# Minibinder variants against a CENP-V/GFA domain-containing protein

The target is a CENP-V/GFA domain-containing protein from Alphaproteobacteria.

Target sequence: MAAEGGCLCRGVRYRIDGEVGPAGYCHCADCRKLTGSPFGISSPVAIQDFVIESGNLGAFTKQADSGRSLTRYFCPDCGSPIYTWAPDNPDVAYVKAGTFDEPELIHPTLEAWCGSRVDWAVIPQDLAQFEKGRFA

Starting binder: GDEEDEEEFQEFLKSALTPKELEEYRKKVSKEDKEKLKKLYLKIKAGGVAENGIKLFIRSVILGLINDDDDDISFFQ

Computed backbone of the complex, before any changes:
């Protein structure tokens, strides 16, 4: 069955015509600023299966000194982050877990950037933990 | 058993990664993280995730681990 989701104002709607990968927590500071929360949570989806059915997305691209980049797509009307994409893994959309109409489809299995985790975040105990990044 | 699990995971890695990425994985990823990835792979496979979904997910984790430079870019952002 296809998964569906979108932003807070419903101006952006998407459909996923394929598998939704297990989710991961990210504790990096960028995810905290993006979400206004202790972390972000995303599920990978093949980009060919991720279909924007309606609405226009805003984009914000952060480029690192290495030349690597990440683009964050969001609803420009209400601000909801929708997905991220990077040229280093171009066939995958990282869909923000909070945008799914059926949140029960989200199955967190790992956490990344654990060295950046804030003390007040409540973390499931059974996640695979990766220290990824300079804070490890 | 454990030997069958390790063989299965190694065959999965060959199918999911390019030869260059596999070389980088073997060189750059710690023994601890390799074990975490194997356990994670086996868990999500036992949970019924289809092969293409497993590839998307595990490959995303591995690319994040082998691209461990001073950048603050992560595939789960």
């Amino acid at each position: 069955m296809a998964a569906e989701g979108g932003c807070l104002c419903r101006g952006v709607r998407y459909r996923i015509d394929g598998e939704v990968g297990p989710a991961g927590y990210c504790h990096c500071a960028d995810c905290r600023k993006l979400t206004g929360s202790p972390f972000g949570i995303s599920s990978p989806v093949a980009i060919q299966d991720f279909v924007i059915e309606s609405g226009n997305l805003g984009a914000f691209t952060k480029q690192a000194d290495s030349g690597r980049s990440l683009t964050r797509y969001f609803c420009p009307d209400c601000g909801s982050p929708i997905y991220t994409w990077a040229p280093d893994n171009p066939d995958v959309a990282y869909v923000k877990a909070g945008t799914f109409d059926e949140p029960e489809l989200i199955h967190p299995t790992l956490e990344a950037w654990c060295g950046s985790r804030v003390d007040w975040a409540v973390i499931p105990q059974d996640l695979a933990q990766f220290e990824k990044g300079r804070f490890a | 058993g454990d030997e069958e699990d390790e063989e299965e995971f190694q065959e999965f890695l060959k199918s999911a990664l390019t030869p260059k990425e596999l070389e980088e994985y073997r060189k750059k990823v710690s023994k601890e993280d390799k074990e975490k990835l194997k356990k994670l792979y086996l868990k999500i496979k036992a949970g019924g995730v289809a092969e293409n979904g497993i590839k998307l997910f595990i490959r995303s984790v591995i690319l994040g681990l082998i691209n461990d430079d001073d950048d603050d870019i992560s595939f789960f952002q």

All structures and changes in binding described here are computed predictions, not measurements.

## L56I

Binder Leu56, in helix 4, rests against target Val45 and Ala46. The predicted standing of L56I is level with the running best, the starting binder, which is retained. Isoleucine contacts target Pro44, Ala46 and Val92, so this nonpolar patch apparently accepts either isomer.

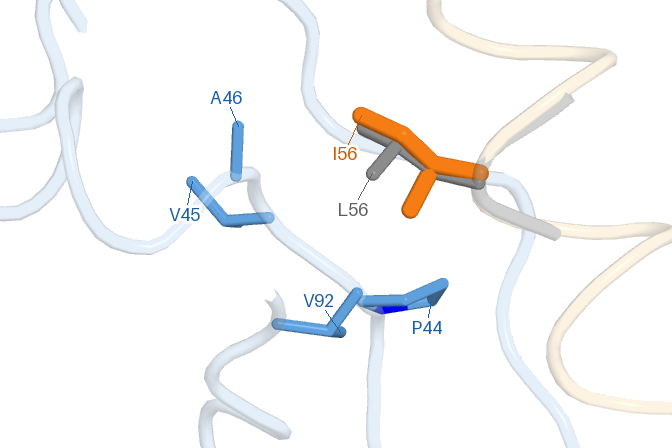
L56I near target Pro44, Val45, Ala46 and Val92, with the old side chain gray, the new one orange and target residues blue. Dashes in these pictures mark polar contacts in a single prediction; the text counts only contacts that most of the models share.

## N52T, V61L and L65S

In binder helix 4, Asn52 grazes target Glu19, while Val61 and Leu65 lie against target Phe130. If these edits go ahead, the running best is expected to remain the better binder. Thr52 meets target Glu19 and Leu61 adds target Leu110, but Ser65 only brushes target Gly133 and Arg134. Lost nonpolar cover on the Phe130 ring may outweigh the gains.

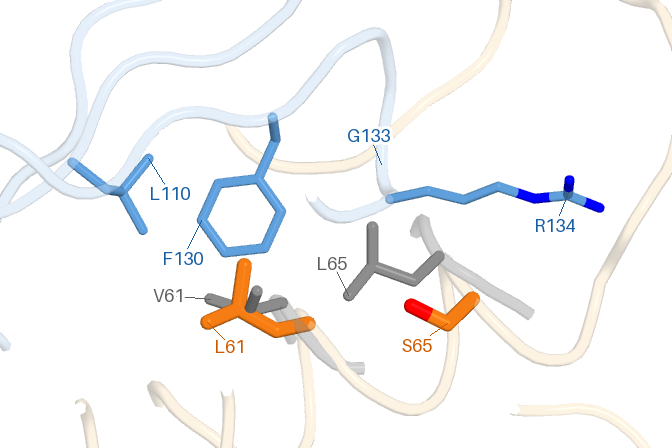
V61L and L65S with target Leu110, Phe130, Gly133 and Arg134.

## G64Y and D71H

Gly64 in binder helix 4 hardly reaches target Lys132; Asp71, in the binder's C-terminal loop, touches target Ala64 and hydrogen-bonds to Ser66. In the modelled complex, this variant binds about as favorably as the running best and is not kept. Tyr64 lies along target Lys132 and bonds to its backbone, while His71 moves to target Trp113 and Gly133. Gains and losses may cancel.

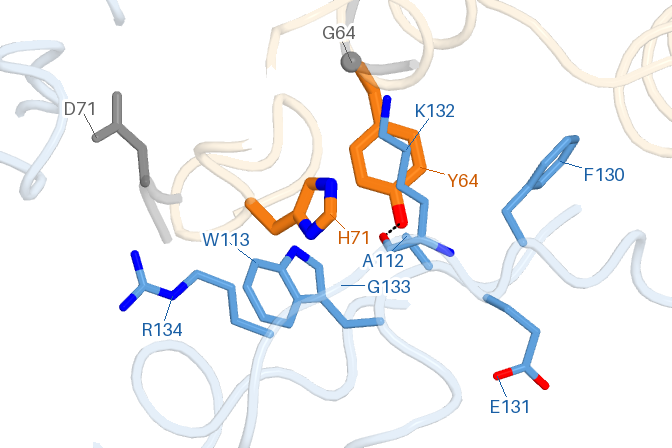
D71H and G64Y near target Trp113, Lys132 and Gly133, with the old binder laid onto the new pose.

## S74V

Binder Ser74, in the same loop, makes only glancing contact with target Cys26, Leu70 and Trp113. Our calculations indicate that S74V is roughly neutral toward complex formation, and serine stays. Valine merely skims target Tyr94, probably burying too little surface to matter.

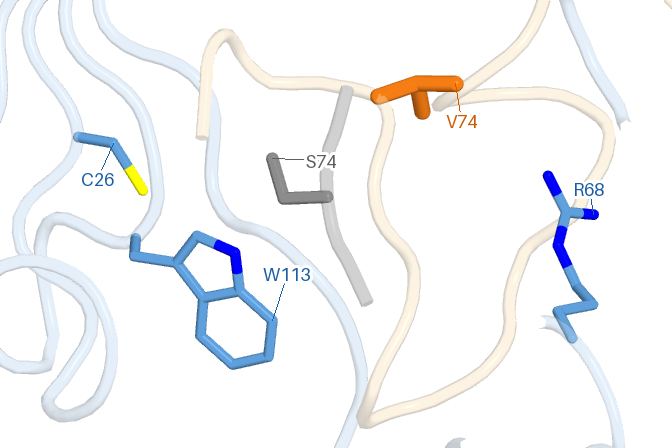
S74V with target Cys26, Arg68 and Trp113.

## V49R, S60D and I73E

Binder Val49, in the loop before helix 4, grazes target Pro22. Binder Ser60, within that helix, hydrogen-bonds to target Asn89 and Tyr94, and loop residue Ile73 sits against target Ala64, Arg68 and Leu70. Applied together, these edits are predicted to be detrimental to binding and are dropped.

The pose shifts. Arg49 spreads over target Glu19, Gly21 and Pro22, and Asp60 keeps its hydrogen bonds and adds a salt bridge to target Arg134. Glu73, however, holds no stable contact, and binder Gln77 loses target Cys31 and Leu70. A charge replacing a nonpolar anchor is a plausible cause.

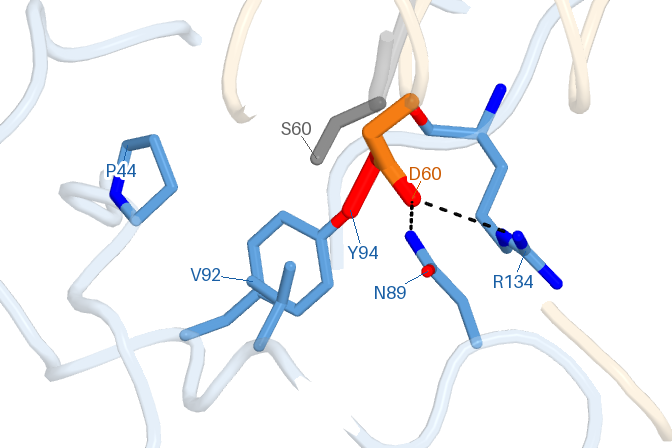
S60D with target Asn89, Tyr94 and Arg134.

## D71G

This edit removes the binder side chain that meets target Ala64 and Ser66. The variant's computed standing matches the running best, which is unchanged. Glycine only brushes target Trp113 and Arg134, suggesting that the aspartate's contacts contribute little.

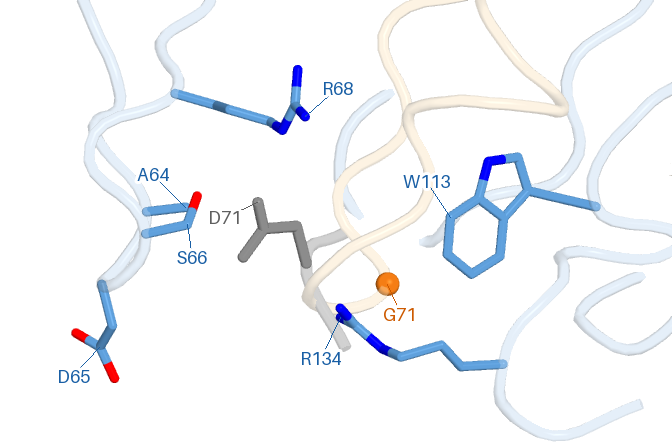
D71G near target Ala64, Ser66, Trp113 and Arg134.

## F57K and D70N

Phe57 in binder helix 4 covers target Pro22, Pro44 and Leu110; binder loop residue Asp70 scarcely touches target Arg134. If both edits go ahead, the running best is predicted to be by far the better binder. No reliable pose emerges, so new contacts cannot be assigned. Placing a lysine charge on that nonpolar patch is the likelier problem.

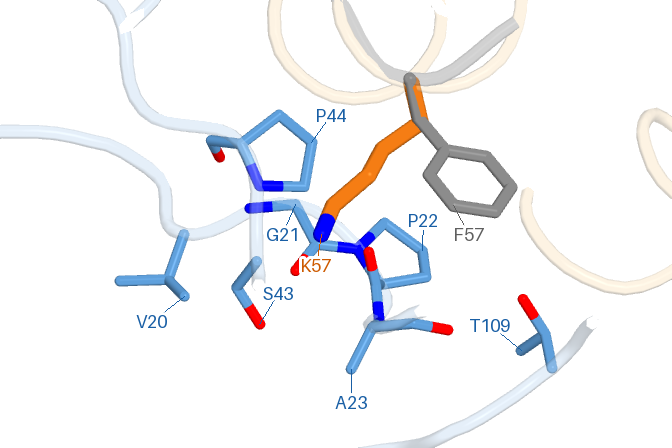
F57K near target Pro22 and Pro44, with the variant laid onto the earlier design's pose.

## F57L, I73F and F75Y

Binder Phe57 sits on target Pro22, Pro44 and Leu110, and binder Ile73 on target Ala64, Arg68 and Leu70. Phe75, in the binder's terminal loop, lightly touches target Ala86, Asp88 and Tyr94. In the modelled complex, this variant binds more favorably and becomes the running best.

Leu57 keeps target Pro22 and Leu110. Phe73 retains the isoleucine's partners and gains a backbone hydrogen bond to target Trp113. Tyr75 settles against target Ala86, Asp88, Asn89 and Tyr94, hydrogen-bonding to Asp88. Its hydroxyl plausibly suits this partly polar surface, but no edit can be credited alone.

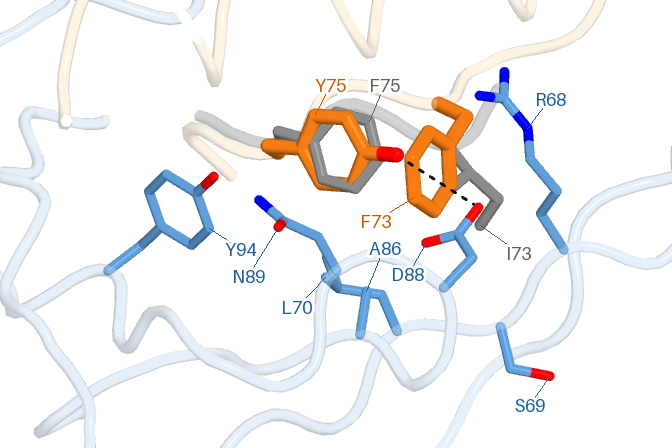
I73F and F75Y with target Arg68, Leu70, Ala86, Asp88, Asn89 and Tyr94.

## K36E, L63P and D71M

Lys36 in binder helix 3 contacts target Phe130 and the Gln129 backbone. Leu63 in binder helix 4 touches target Asn89, and binder Asp71 engages target Ala64, Ser66 and Arg68. Our calculations indicate that these edits strongly disfavor complex formation, and they are discarded. The pose is too uncertain to interpret. Proline may disrupt the helix, although the charge reversal could also contribute.

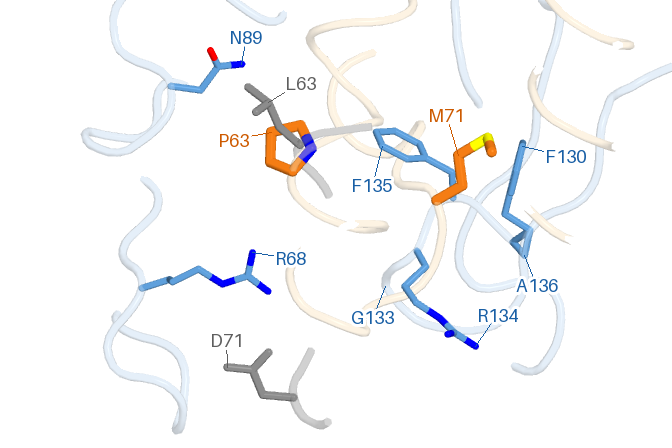
D71M and L63P near target Arg68 and Asn89, with the variant laid onto the earlier design's pose.

## F73W and F76Y

Binder Phe73 lies on target Ala64, Arg68 and Leu70 and bonds to Trp113 through its backbone. Binder Phe76, near the chain's end, contacts target Gly24, Tyr94 and Ser42. Applied to the running best, this pair is predicted to be detrimental and is not kept. Trp73 adds target Ser69 and Ala86 but loses the Trp113 bond; Tyr76 trades target Tyr94 for Pro44 and Leu110. The larger side chains may fit less well despite touching more residues.

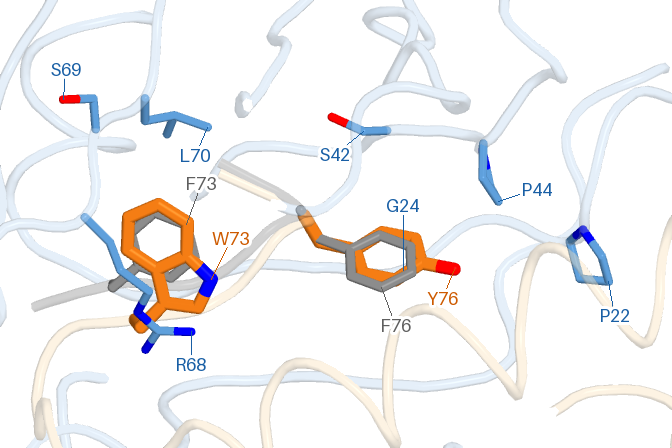
F76Y and F73W with target Gly24, Ser42, Pro44, Arg68, Ser69 and Leu70.

## G64R, D69N and F76V

Binder Gly64 grazes target Gly133 and Phe135, binder Asp69 forms a salt bridge with target Arg68, and binder Phe76 contacts target Gly24, Tyr94 and Ser42. The set's predicted standing is below the running best, which remains. In a shifted pose, Arg64 pairs with target Asp88 but approaches the like-charged Arg134. Asn69 loses the salt bridge, and Val76 has no lasting partner, perhaps because it is too short to replace the ring.

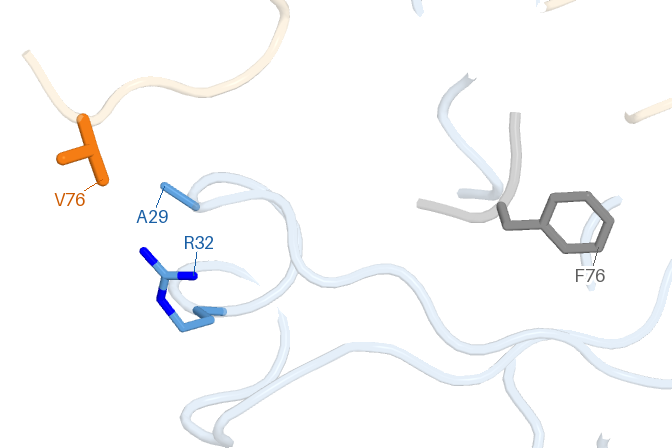
F76V with target Ala29 and Arg32, with the old binder laid onto the new pose.

## D68P and D72H

In the binder's terminal loop, Asp68 forms a salt bridge with target Arg134, while Asp72 touches target Trp113 and lies near the like-charged Asp30. If these edits go ahead, the running best is expected to be outperformed, so both are carried forward.

Pro68 rests on target Ser66 and Arg68, with a backbone hydrogen bond to the latter, and binder Asp70 gains hydrogen bonds to target Ser66. His72 only skims the target. Proline may steady the loop, and histidine removes an apparent repulsion, but this variant cannot separate the two.

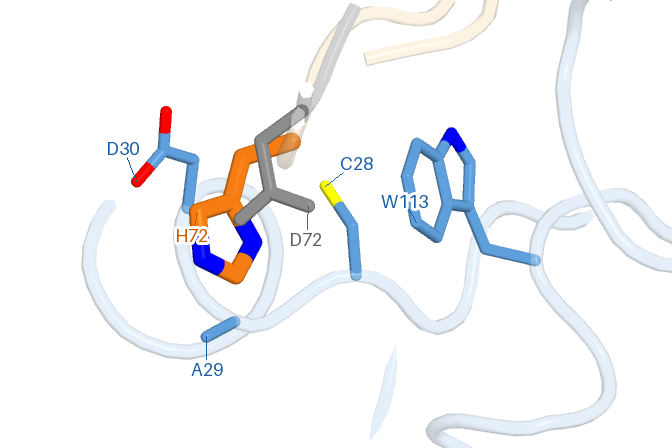
D72H with target Cys28, Ala29, Asp30 and Trp113.

## G53D and L63S

In binder helix 4, Gly53 sits lightly against target Glu19, Gly21 and Pro22, and Leu63 contacts target Asn89. In the modelled complex, this variant binds far less favorably than the running best and is dropped. Asp53 brings negative charge beside target Glu19, Ser63 loses steady contact, and binder Ala50 and Leu56 lose partners. Repulsion and reduced packing may together unseat the helix.

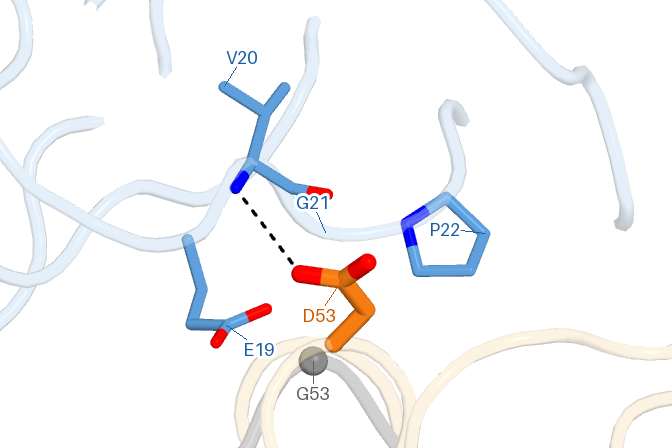
G53D with target Glu19, Val20, Gly21 and Pro22.

## H72D

Binder His72 makes faint contact with target Cys28, Ala29, Asp30 and Trp113. Our calculations indicate that restoring aspartate favors complex formation, giving a new running best.

Asp72 again lies near target Asp30, so local contacts do not explain the gain. Elsewhere, binder helix 3 exchanges target Phe130 and Gln129 for Phe135 and Ala136. The reversion also isolates D68P, which evidently improves predicted binding without histidine.

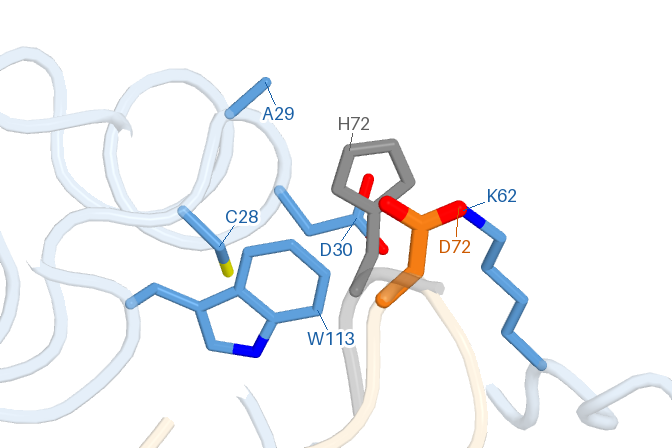
H72D with target Cys28, Ala29, Asp30 and Trp113.

## N52K

Asn52 in binder helix 4 now rests against target Glu19. Applied to this binder, N52K is predicted to be about neutral and is not adopted. Lysine keeps that contact and adds a salt bridge to target Asp49, which may be too exposed to water to contribute much.

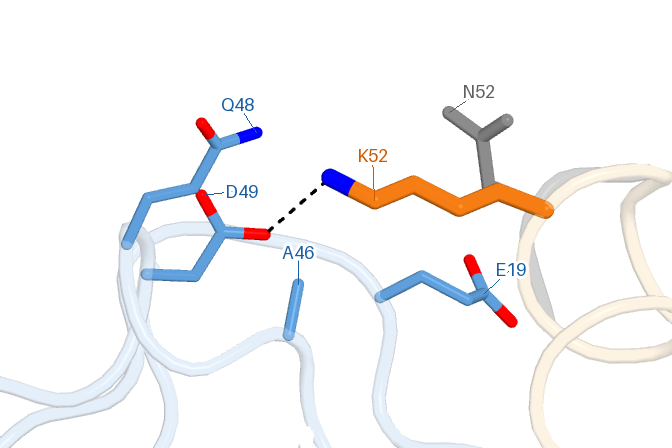
N52K with target Glu19, Ala46, Gln48 and Asp49.

## K36N, L40F and L57F

In binder helix 3, Lys36 contacts target Phe135 and the Ala136 backbone, and Leu40 touches target Ala128. Binder Leu57 covers target Pro22 and Leu110. The set's computed standing is far below the running best, which is retained.

Asn36 loses the backbone bond, Phe40 adds target Thr109 and Leu110, and Phe57 regains target Pro44. Binder Asp70 also loses target Ala64 and the Ser66 backbone. Phe57 was accommodated earlier, so crowding by two rings around target Leu110 is one possible explanation.

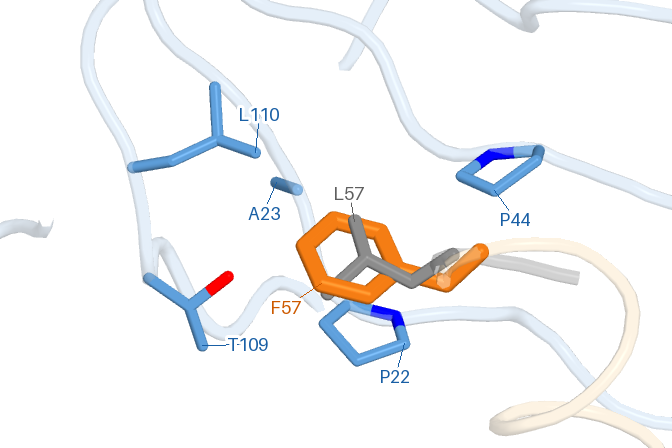
L57F with target Pro22, Pro44, Thr109 and Leu110.

## D33G, L56F and V61K

Asp33 in binder helix 3 touches target Phe135. In binder helix 4, Leu56 meets target Pro44, Val45, Ala46 and Val92, and Val61 meets target Phe130 and Phe135. If these edits go ahead, the running best is expected to bind far better, so it stays. No dependable pose is found. Glycine may weaken helix 3, phenylalanine may overfill its site, and lysine puts charge against aromatic rings.

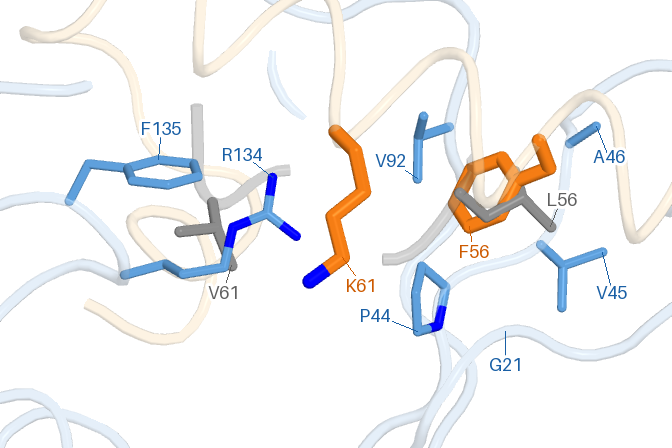
L56F and V61K with target Pro44, Val45, Ala46, Val92 and Phe135.

## E4D and P68L

Glu4 in binder helix 1 has no stable target contact, whereas binder Pro68 engages target Ser66 and Arg68. In the modelled complex, this variant binds much less favorably than the running best and is discarded. Asp4 remains unengaged, Leu68 moves to target Phe135, and the pose shifts, with binder Asp33 and Leu37 losing that ring. Loss of proline's constraint on the loop is the likelier cause.

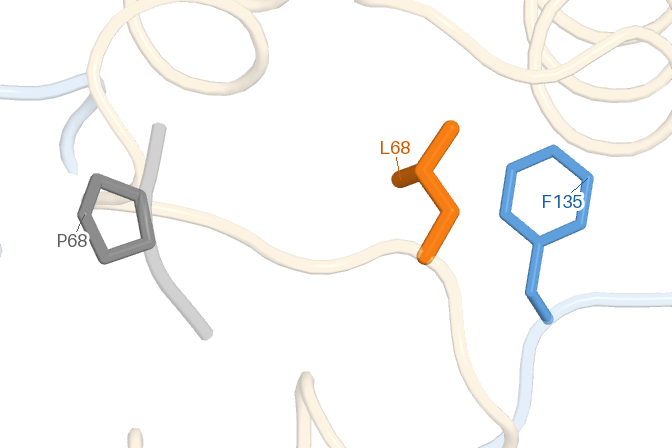
P68L with target Phe135, with the old binder laid onto the new pose.

## L65M and F73Q

Binder Leu65 contacts target Phe135 and the adjacent Arg134; binder Phe73 lies on target Arg68, Ser69 and Leu70 and bonds to Trp113. Our calculations indicate that this pair strongly disfavors complex formation, and it is not kept. Met65 and binder helix 3 turn to target Phe130, while Gln73 only grazes target Trp113. As with glutamate, a polar residue at binder position 73 seems unable to hold its site.

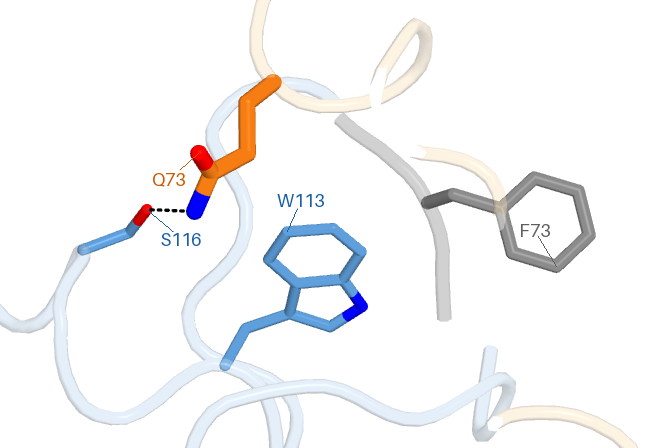
F73Q with target Trp113 and Ser116, with the old binder laid onto the new pose.

## Final design

The best design overall is the H72D variant, which differs from the start by F57L, D68P, I73F and F75Y. It is predicted to bind far better than the starting binder, and its interface is modelled with confidence.

Final binder: GDEEDEEEFQEFLKSALTPKELEEYRKKVSKEDKEKLKKLYLKIKAGGVAENGIKLLIRSVILGLINPDDDDFSYFQ

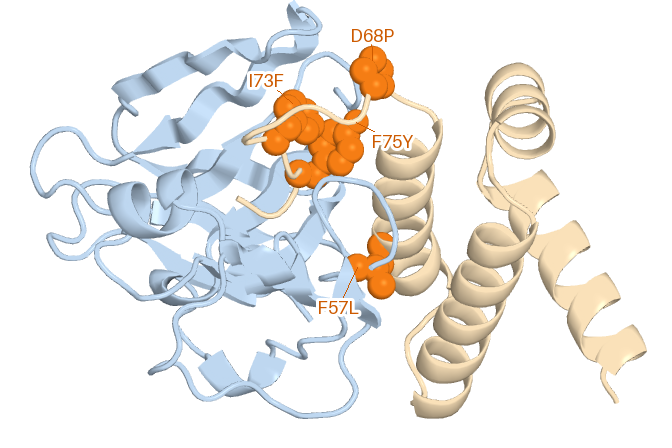
The final complex, with the target pale blue, the binder pale orange and side chains that differ from the start as orange spheres.

## What the predictions favor

On binder helix 4, the predictions favor aliphatic side chains: leucine or isoleucine at 56 for target Pro44, Ala46 and Val92, leucine at 57 for target Pro22 and Leu110, and Val61 and Leu65 beside target Phe135. Binder Ser60 hydrogen-bonds to target Tyr94, while Lys36 in helix 3 holds target Phe135 and Ala136.

In the binder's terminal loop, Pro68, facing target Ser66 and Arg68, has the clearest individual support. The favored aromatics are Phe73 on target Arg68 and Leu70, Tyr75 bonding to target Asp88, and Phe76 on target Gly24, Pro44 and Tyr94. Binder Asp69, Asp70 and Asp71 pair with target Arg134, Arg68 and Lys132, respectively, although position 71 tolerated replacement earlier. Aspartate is preferred to histidine at binder position 72 despite nearby target Asp30.

The predictions argue against charge at binder positions 57, 61 and 73, an acid at 53 beside target Glu19, proline within helix 4, shrinking Phe76, and enlarging side chains that already fit. These warnings come from combined edits, so each is an inference.